# Side-chain swaps in a minibinder against a class I cytochrome c

A methionine on the target, surrounded by side chains from both helices of a 67-residue minibinder, was the most distinctive residue of this site. The target was a class I cytochrome c from the Bacteroidota/Chlorobiota group. All structures and binding outcomes here were computed, and none was checked by experiment.

Target sequence: MKNTVLIITSGLILSLTLGVSQQNGEWKAPASADKITNPFIGNTTATVEGKKLYKQMCTVCHGNTGKGDGMGGMSLNPRPSNFTTEKFQSQTDGAIYWKLTEGRAPMASYRNILEEEQRWQLVNYMRTLKK

Starting binder: MTKKERFERKLRRHYRDQKAALMRTYRIMMARLIRNGAPGSAKRRVRRMLRRQMRKARKMFLEALAQ

That methionine, M71, lay against binder residues L22, T25, M49, L50 and Q53. The binder's first helix also ran past target M57, Y110 and I113, while its second reached target K55, Q56, T59 and N64. Each mutant was made from the best design so far and compared with it.

## K10A

K10A was predicted to bind far better and was carried forward. Like the lysine, alanine at this first-helix position rested against target N112 and I113. Elsewhere, binder L11 and Q18 lost contacts with target M57, and binder M60 with target K55. A small, uncharged side chain may have fitted the target loop more easily, but the contacts did not explain so large a gain.

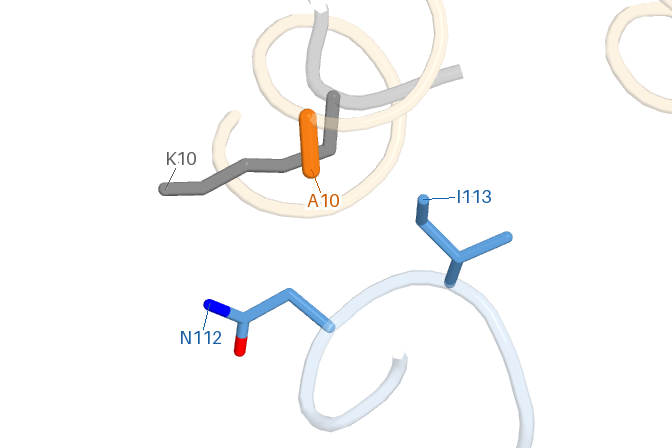
K10A is shown with the old side chain in gray, the new one in orange, and target N112 and I113 in blue. The close-ups each come from a single predicted structure, whose polar contacts are dashed; only those that persist from model to model count as bonds in the text.

## H14W

H14W left the prediction about level and was not kept. Tryptophan preserved the histidine's hydrogen bond to target Y110 and its packing against Y110 and I113. The larger ring also reached from the first helix to target M57, without evident benefit.

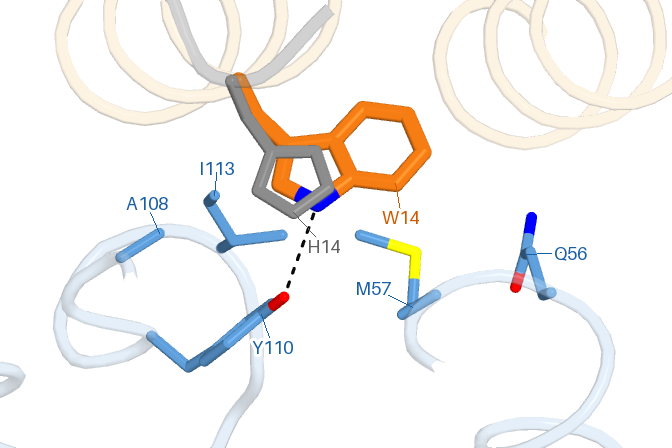
H14W is shown with target Q56, M57, A108, Y110 and I113.

## A64V

The A64V mutant came out ahead in the prediction and became the best design so far. Alanine, late in the second helix, had only grazed target M57. Valine packed against target Q56, and neighboring binder E63 gained a hydrogen bond to the same glutamine. The added bulk probably seated this end of the helix more snugly.

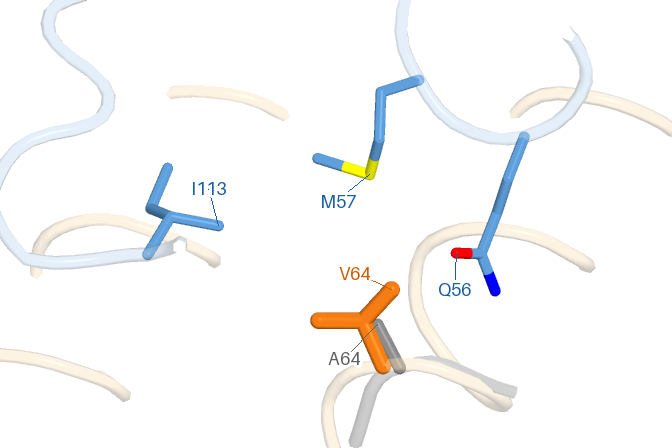
A64V appears beside target Q56, M57 and I113.

## L11Q/E63Q

Together, L11Q/E63Q were predicted to bind far worse, and both swaps were dropped. Binder Q11 replaced a marginal contact with target I113 with a hydrogen bond to its backbone, while position 63 lost its bond to target Q56. Binder R6, F7 and A21 also lost contacts with target N112, I113 and S75, respectively. Such scattered losses suggested a shifted first helix, though neither swap could be singled out.

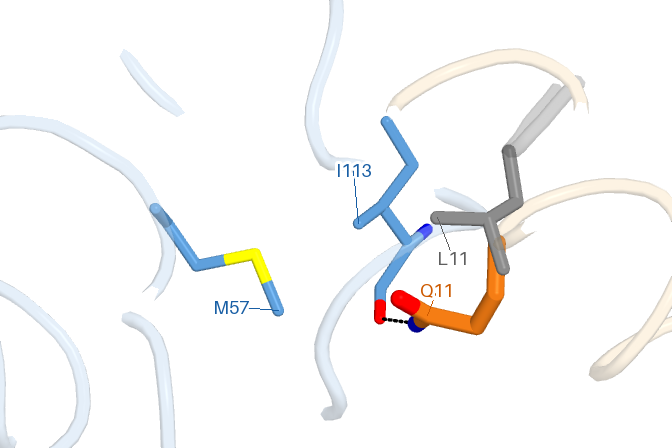
The L11Q swap is drawn with target M57 and I113.

## H14F

With H14F, the binder was predicted to bind better, and the swap was carried forward. Phenylalanine gave up the hydrogen bond to target Y110, still packed against A108, Y110 and I113, and added M57. A nonpolar ring plausibly suited this largely hydrophobic patch well enough to offset the missing bond.

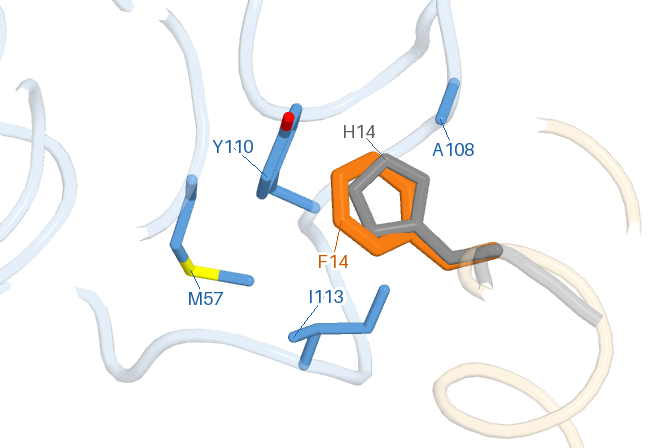
H14F is shown among target M57, A108, Y110 and I113.

## R24P

R24P came out behind in the prediction, so arginine stayed. Both residues lay against target S75, leaving no explanation in the contacts. Proline lacks the backbone amide hydrogen that a helix uses, and it may have distorted the first helix next to binder T25.

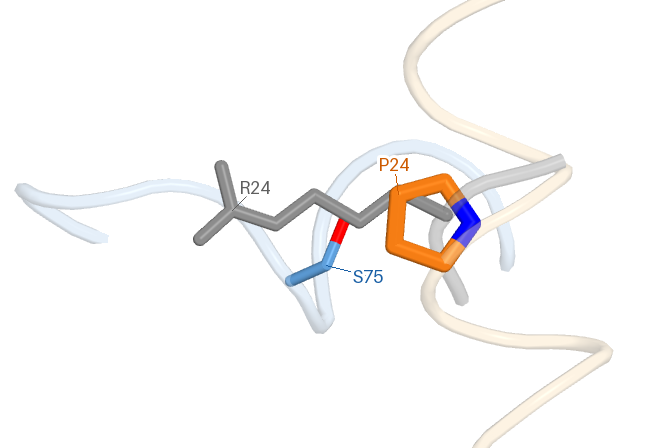
R24P appears next to target S75.

## F14H/M60G

The F14H/M60G mutant came out ahead in the prediction and became the best design so far. The restored histidine regained its hydrogen bond to target Y110 and lost contact with A108. In the second helix, methionine had pressed against target Q56 and M57, whereas glycine scarcely reached Q56. Binder L11 and V64 now met target M57, binder K56 moved its hydrogen bond from target T59 to N64, and binder R6 left target N112.

This mutant differed from the earlier A64V design only by M60G, which made glycine the source of the gain over that design. Removing the side chain may have let neighboring residues settle closer to the target.

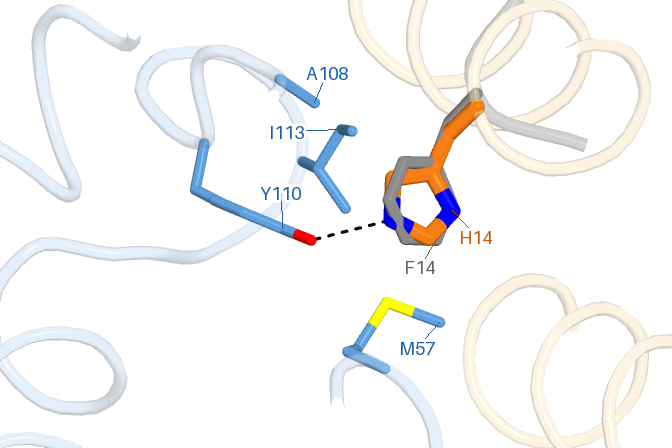
The F14H swap is drawn with target M57, A108, Y110 and I113.

## Q67R

Q67R made little difference to predicted binding and was set aside. The binder's last residue traded a hydrogen bond to target Q118 for one to target Q56. Arginine also brought a positive charge near target K52, which may have canceled any benefit.

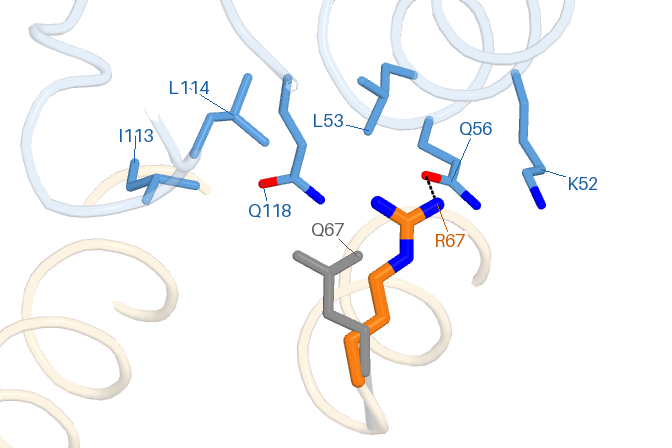
Q67R is shown with nearby target residues, including K52, Q56 and Q118.

## I28T

The prediction was essentially unchanged for I28T, and isoleucine remained. It had only brushed target S75 from the first helix, and threonine made no consistent contact. Binder R24 lost its packing against S75 and binder T25 lost a hydrogen bond to it, suggesting some tolerance around this serine.

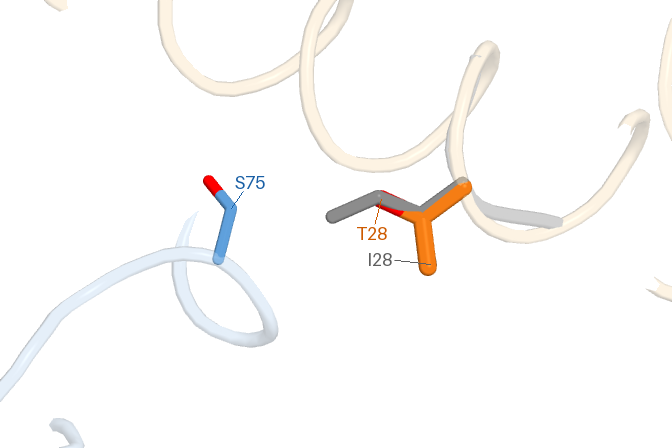
I28T appears with target S75.

## H14L

H14L came out about even in the prediction and was not adopted. Leucine covered target M57, Y110 and I113 as histidine had, without the hydrogen bond. Binder R6 regained target N112, while binder L11 lost M57. Filling this patch appeared to require neither an aromatic ring nor a polar group.

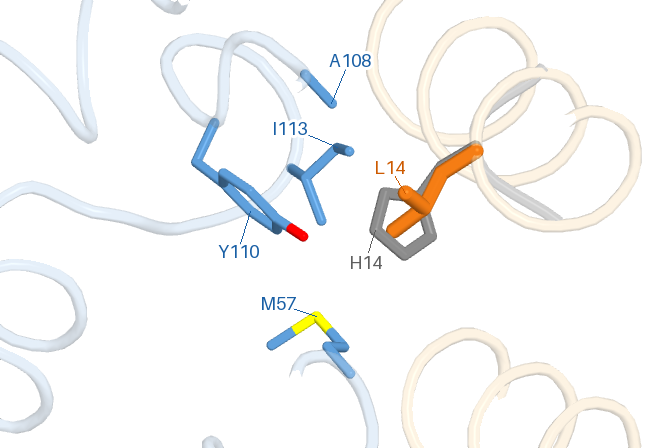
H14L is shown among target M57, A108, Y110 and I113.

## L50R

The L50R mutant was predicted to bind about as well as the best design so far, which stayed in place. Both side chains packed against target M71 from the second helix. The aliphatic stem of arginine presumably stood in for leucine.

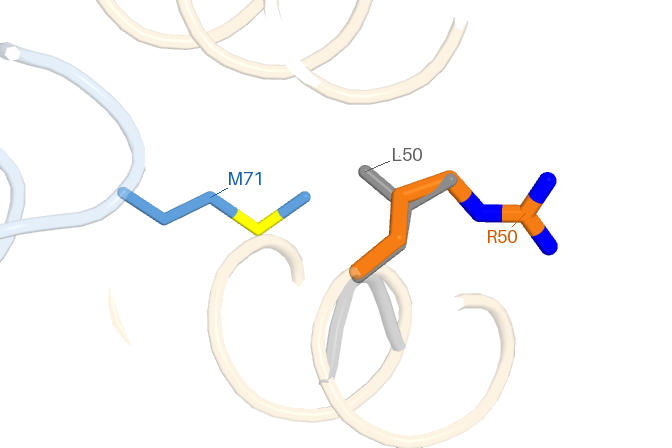
L50R is drawn beside target M71.

## E63D

E63D neither helped nor hurt appreciably in the prediction, and glutamate was retained. The shorter aspartate touched target Q56 without hydrogen bonding to it, and binder K56 lost contact with target V60. The bond thus seemed dispensable, and its loss alone was unlikely to explain the L11Q/E63Q result.

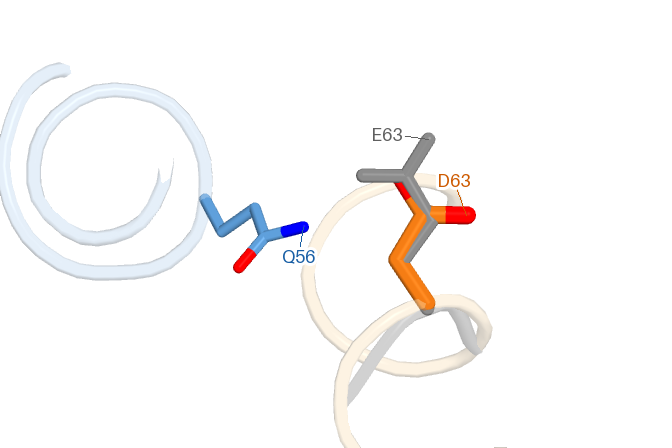
E63D appears next to target Q56.

## V64L

Predicted binding held steady with V64L, so valine stayed. Leucine packed against the same target residues, Q56 and M57. Valine apparently already supplied the useful reach that alanine had lacked.

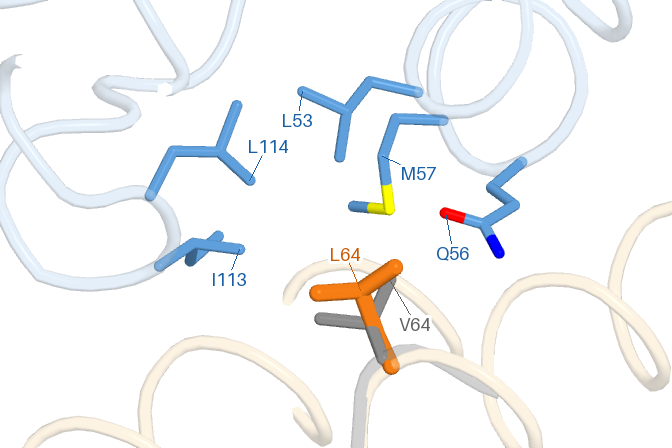
V64L is shown with target L53, Q56, M57, I113 and L114.

## K56M

K56M finished roughly level in the prediction and was not kept. Methionine maintained the second helix's contact with target V60, lost the hydrogen bond to target N64 and added packing against target T59. The polar and nonpolar interactions may have been of similar value.

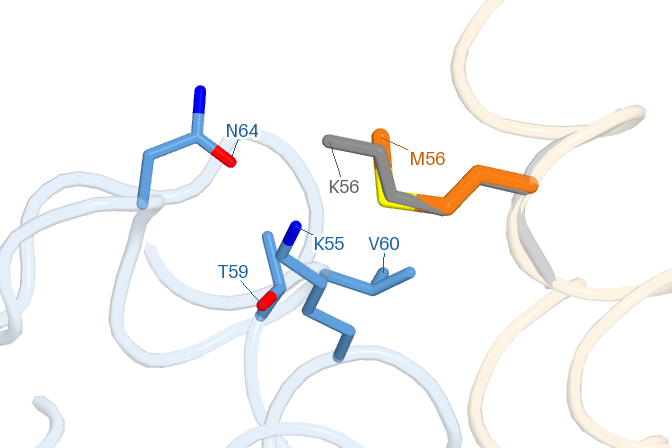
K56M is drawn with target K55, T59, V60 and N64.

## H14F/G60F

The H14F/G60F mutant was predicted to bind worse and was discarded. Binder F14 again exchanged the hydrogen bond to target Y110 for wider packing, here adding A108, while binder F60 lay against target K55 and Q56. Binder L11 and Q18 lost contacts with target M57, and binder K56 with target V60. Since H14F alone had helped earlier, renewed bulk at position 60 was the likelier cause, although F14 was never tested alongside G60.

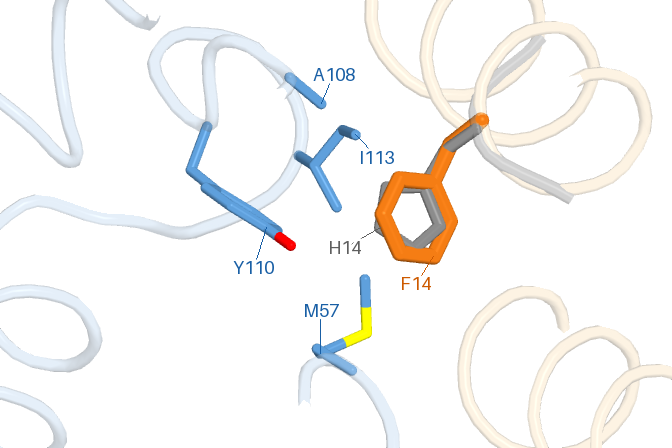
The H14F swap appears with target M57, A108, Y110 and I113.

## F7Q

For F7Q, the prediction hardly moved, and phenylalanine remained. Its ring had rested on target I113, whereas glutamine only skimmed target N112 and E115. This early part of the first helix seemed to contribute little, perhaps because binder A10 and H14 also covered I113.

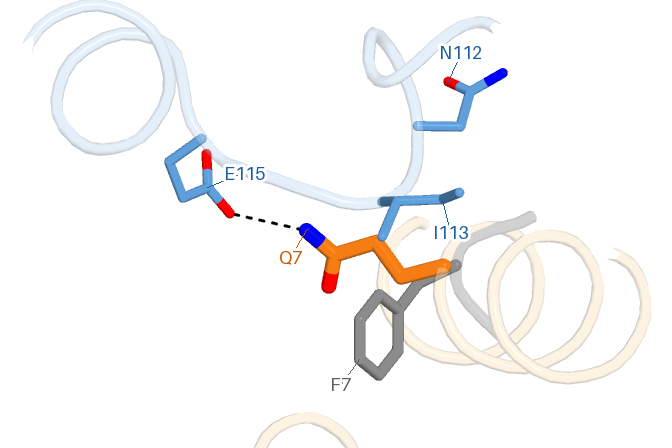
F7Q is shown near target N112, I113 and E115.

## T25K/Q67N

T25K/Q67N came out far behind in the prediction and was rejected. The mutant could not be placed reliably on the target, so its contacts were unknown. Binder T25 had packed against target M71 and M74 and hydrogen bonded to the M71 and S75 backbones and the S75 side chain. Binder Q67 had bonded to target Q118. A long, charged lysine probably could not reproduce threonine's close fit, but neither swap was tested alone.

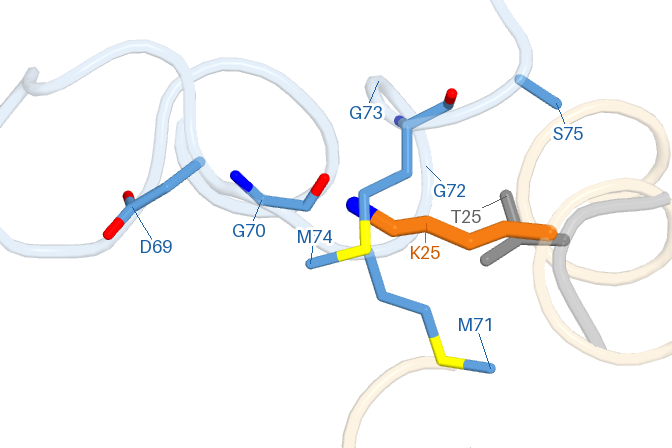
T25K, laid onto the earlier design's pose, is shown with target residues D69 through S75.

## Q67L

Q67L was predicted to bind much as before and was not carried forward. Leucine could not form the hydrogen bond to target Q118 and made only glancing contact there, suggesting that the bond mattered little.

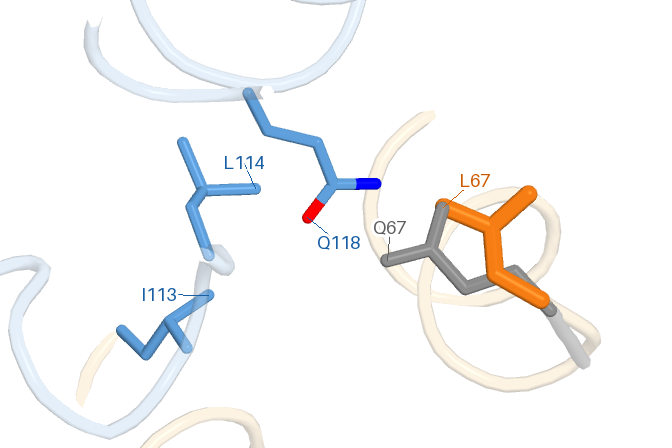
Q67L is drawn with target I113, L114 and Q118.

## Q67M

The Q67M mutant came out on a par in the prediction, leaving glutamine in place. Methionine gave up the bond to target Q118 and leaned on target L53. The tolerance of this terminal position for arginine, leucine and methionine pointed to T25K as the more likely problem in T25K/Q67N.

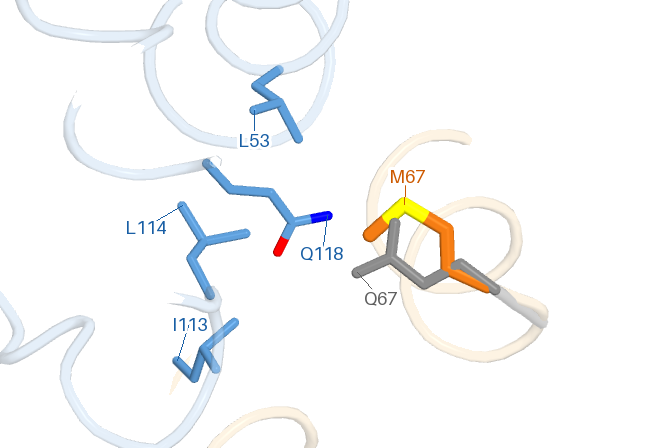
Q67M appears with target L53, I113, L114 and Q118.

## K10A/M60G/A64V

The best design overall carried K10A/M60G/A64V, with position 14 back at its starting histidine. It was predicted to bind far better than the start, and its interface was modelled with confidence.

Final binder: MTKKERFERALRRHYRDQKAALMRTYRIMMARLIRNGAPGSAKRRVRRMLRRQMRKARKGFLEVLAQ

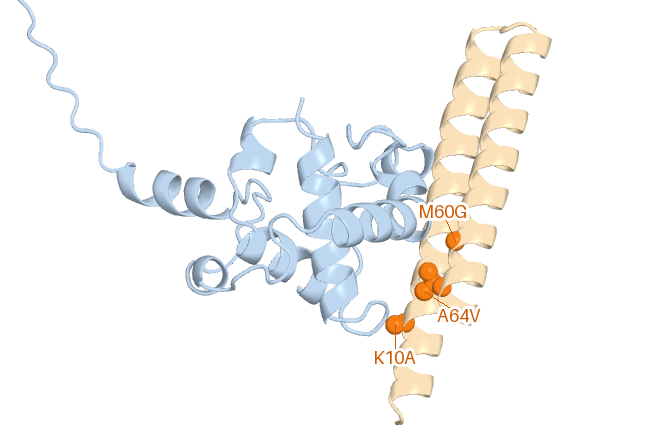
The whole final complex is shown with the target in pale blue, the binder in pale orange, and the side chains that differ from the start as orange spheres.

## What the predictions favored

The predictions favored small binder residues at two positions: alanine at 10, against target N112 and I113, and glycine at 60, near target Q56. Position 64 did best with a medium hydrophobic side chain, valine or leucine, against target Q56 and M57. Position 14 covered target M57, Y110 and I113 about equally well with histidine, tryptophan or leucine, and phenylalanine came out ahead alongside binder M60.

Around target M71, the best design kept the small, hydrogen-bonding T25 together with L22, M49, L50 and Q53. Binder L11 and Q18 met target M57. Of these, only L50 was varied alone, and it accepted arginine, so the case for the others rested on contacts and paired swaps. Binder positions 7, 28, 56, 63 and 67 tolerated the single swaps tried without gaining from them.

The changes to avoid, according to the predictions, were proline within the first helix at 24 and the pairs L11Q/E63Q, H14F/G60F and T25K/Q67N. By inference, those pairs argued for keeping position 11 nonpolar, position 60 small, and position 25 compact and able to hydrogen bond to the target backbone.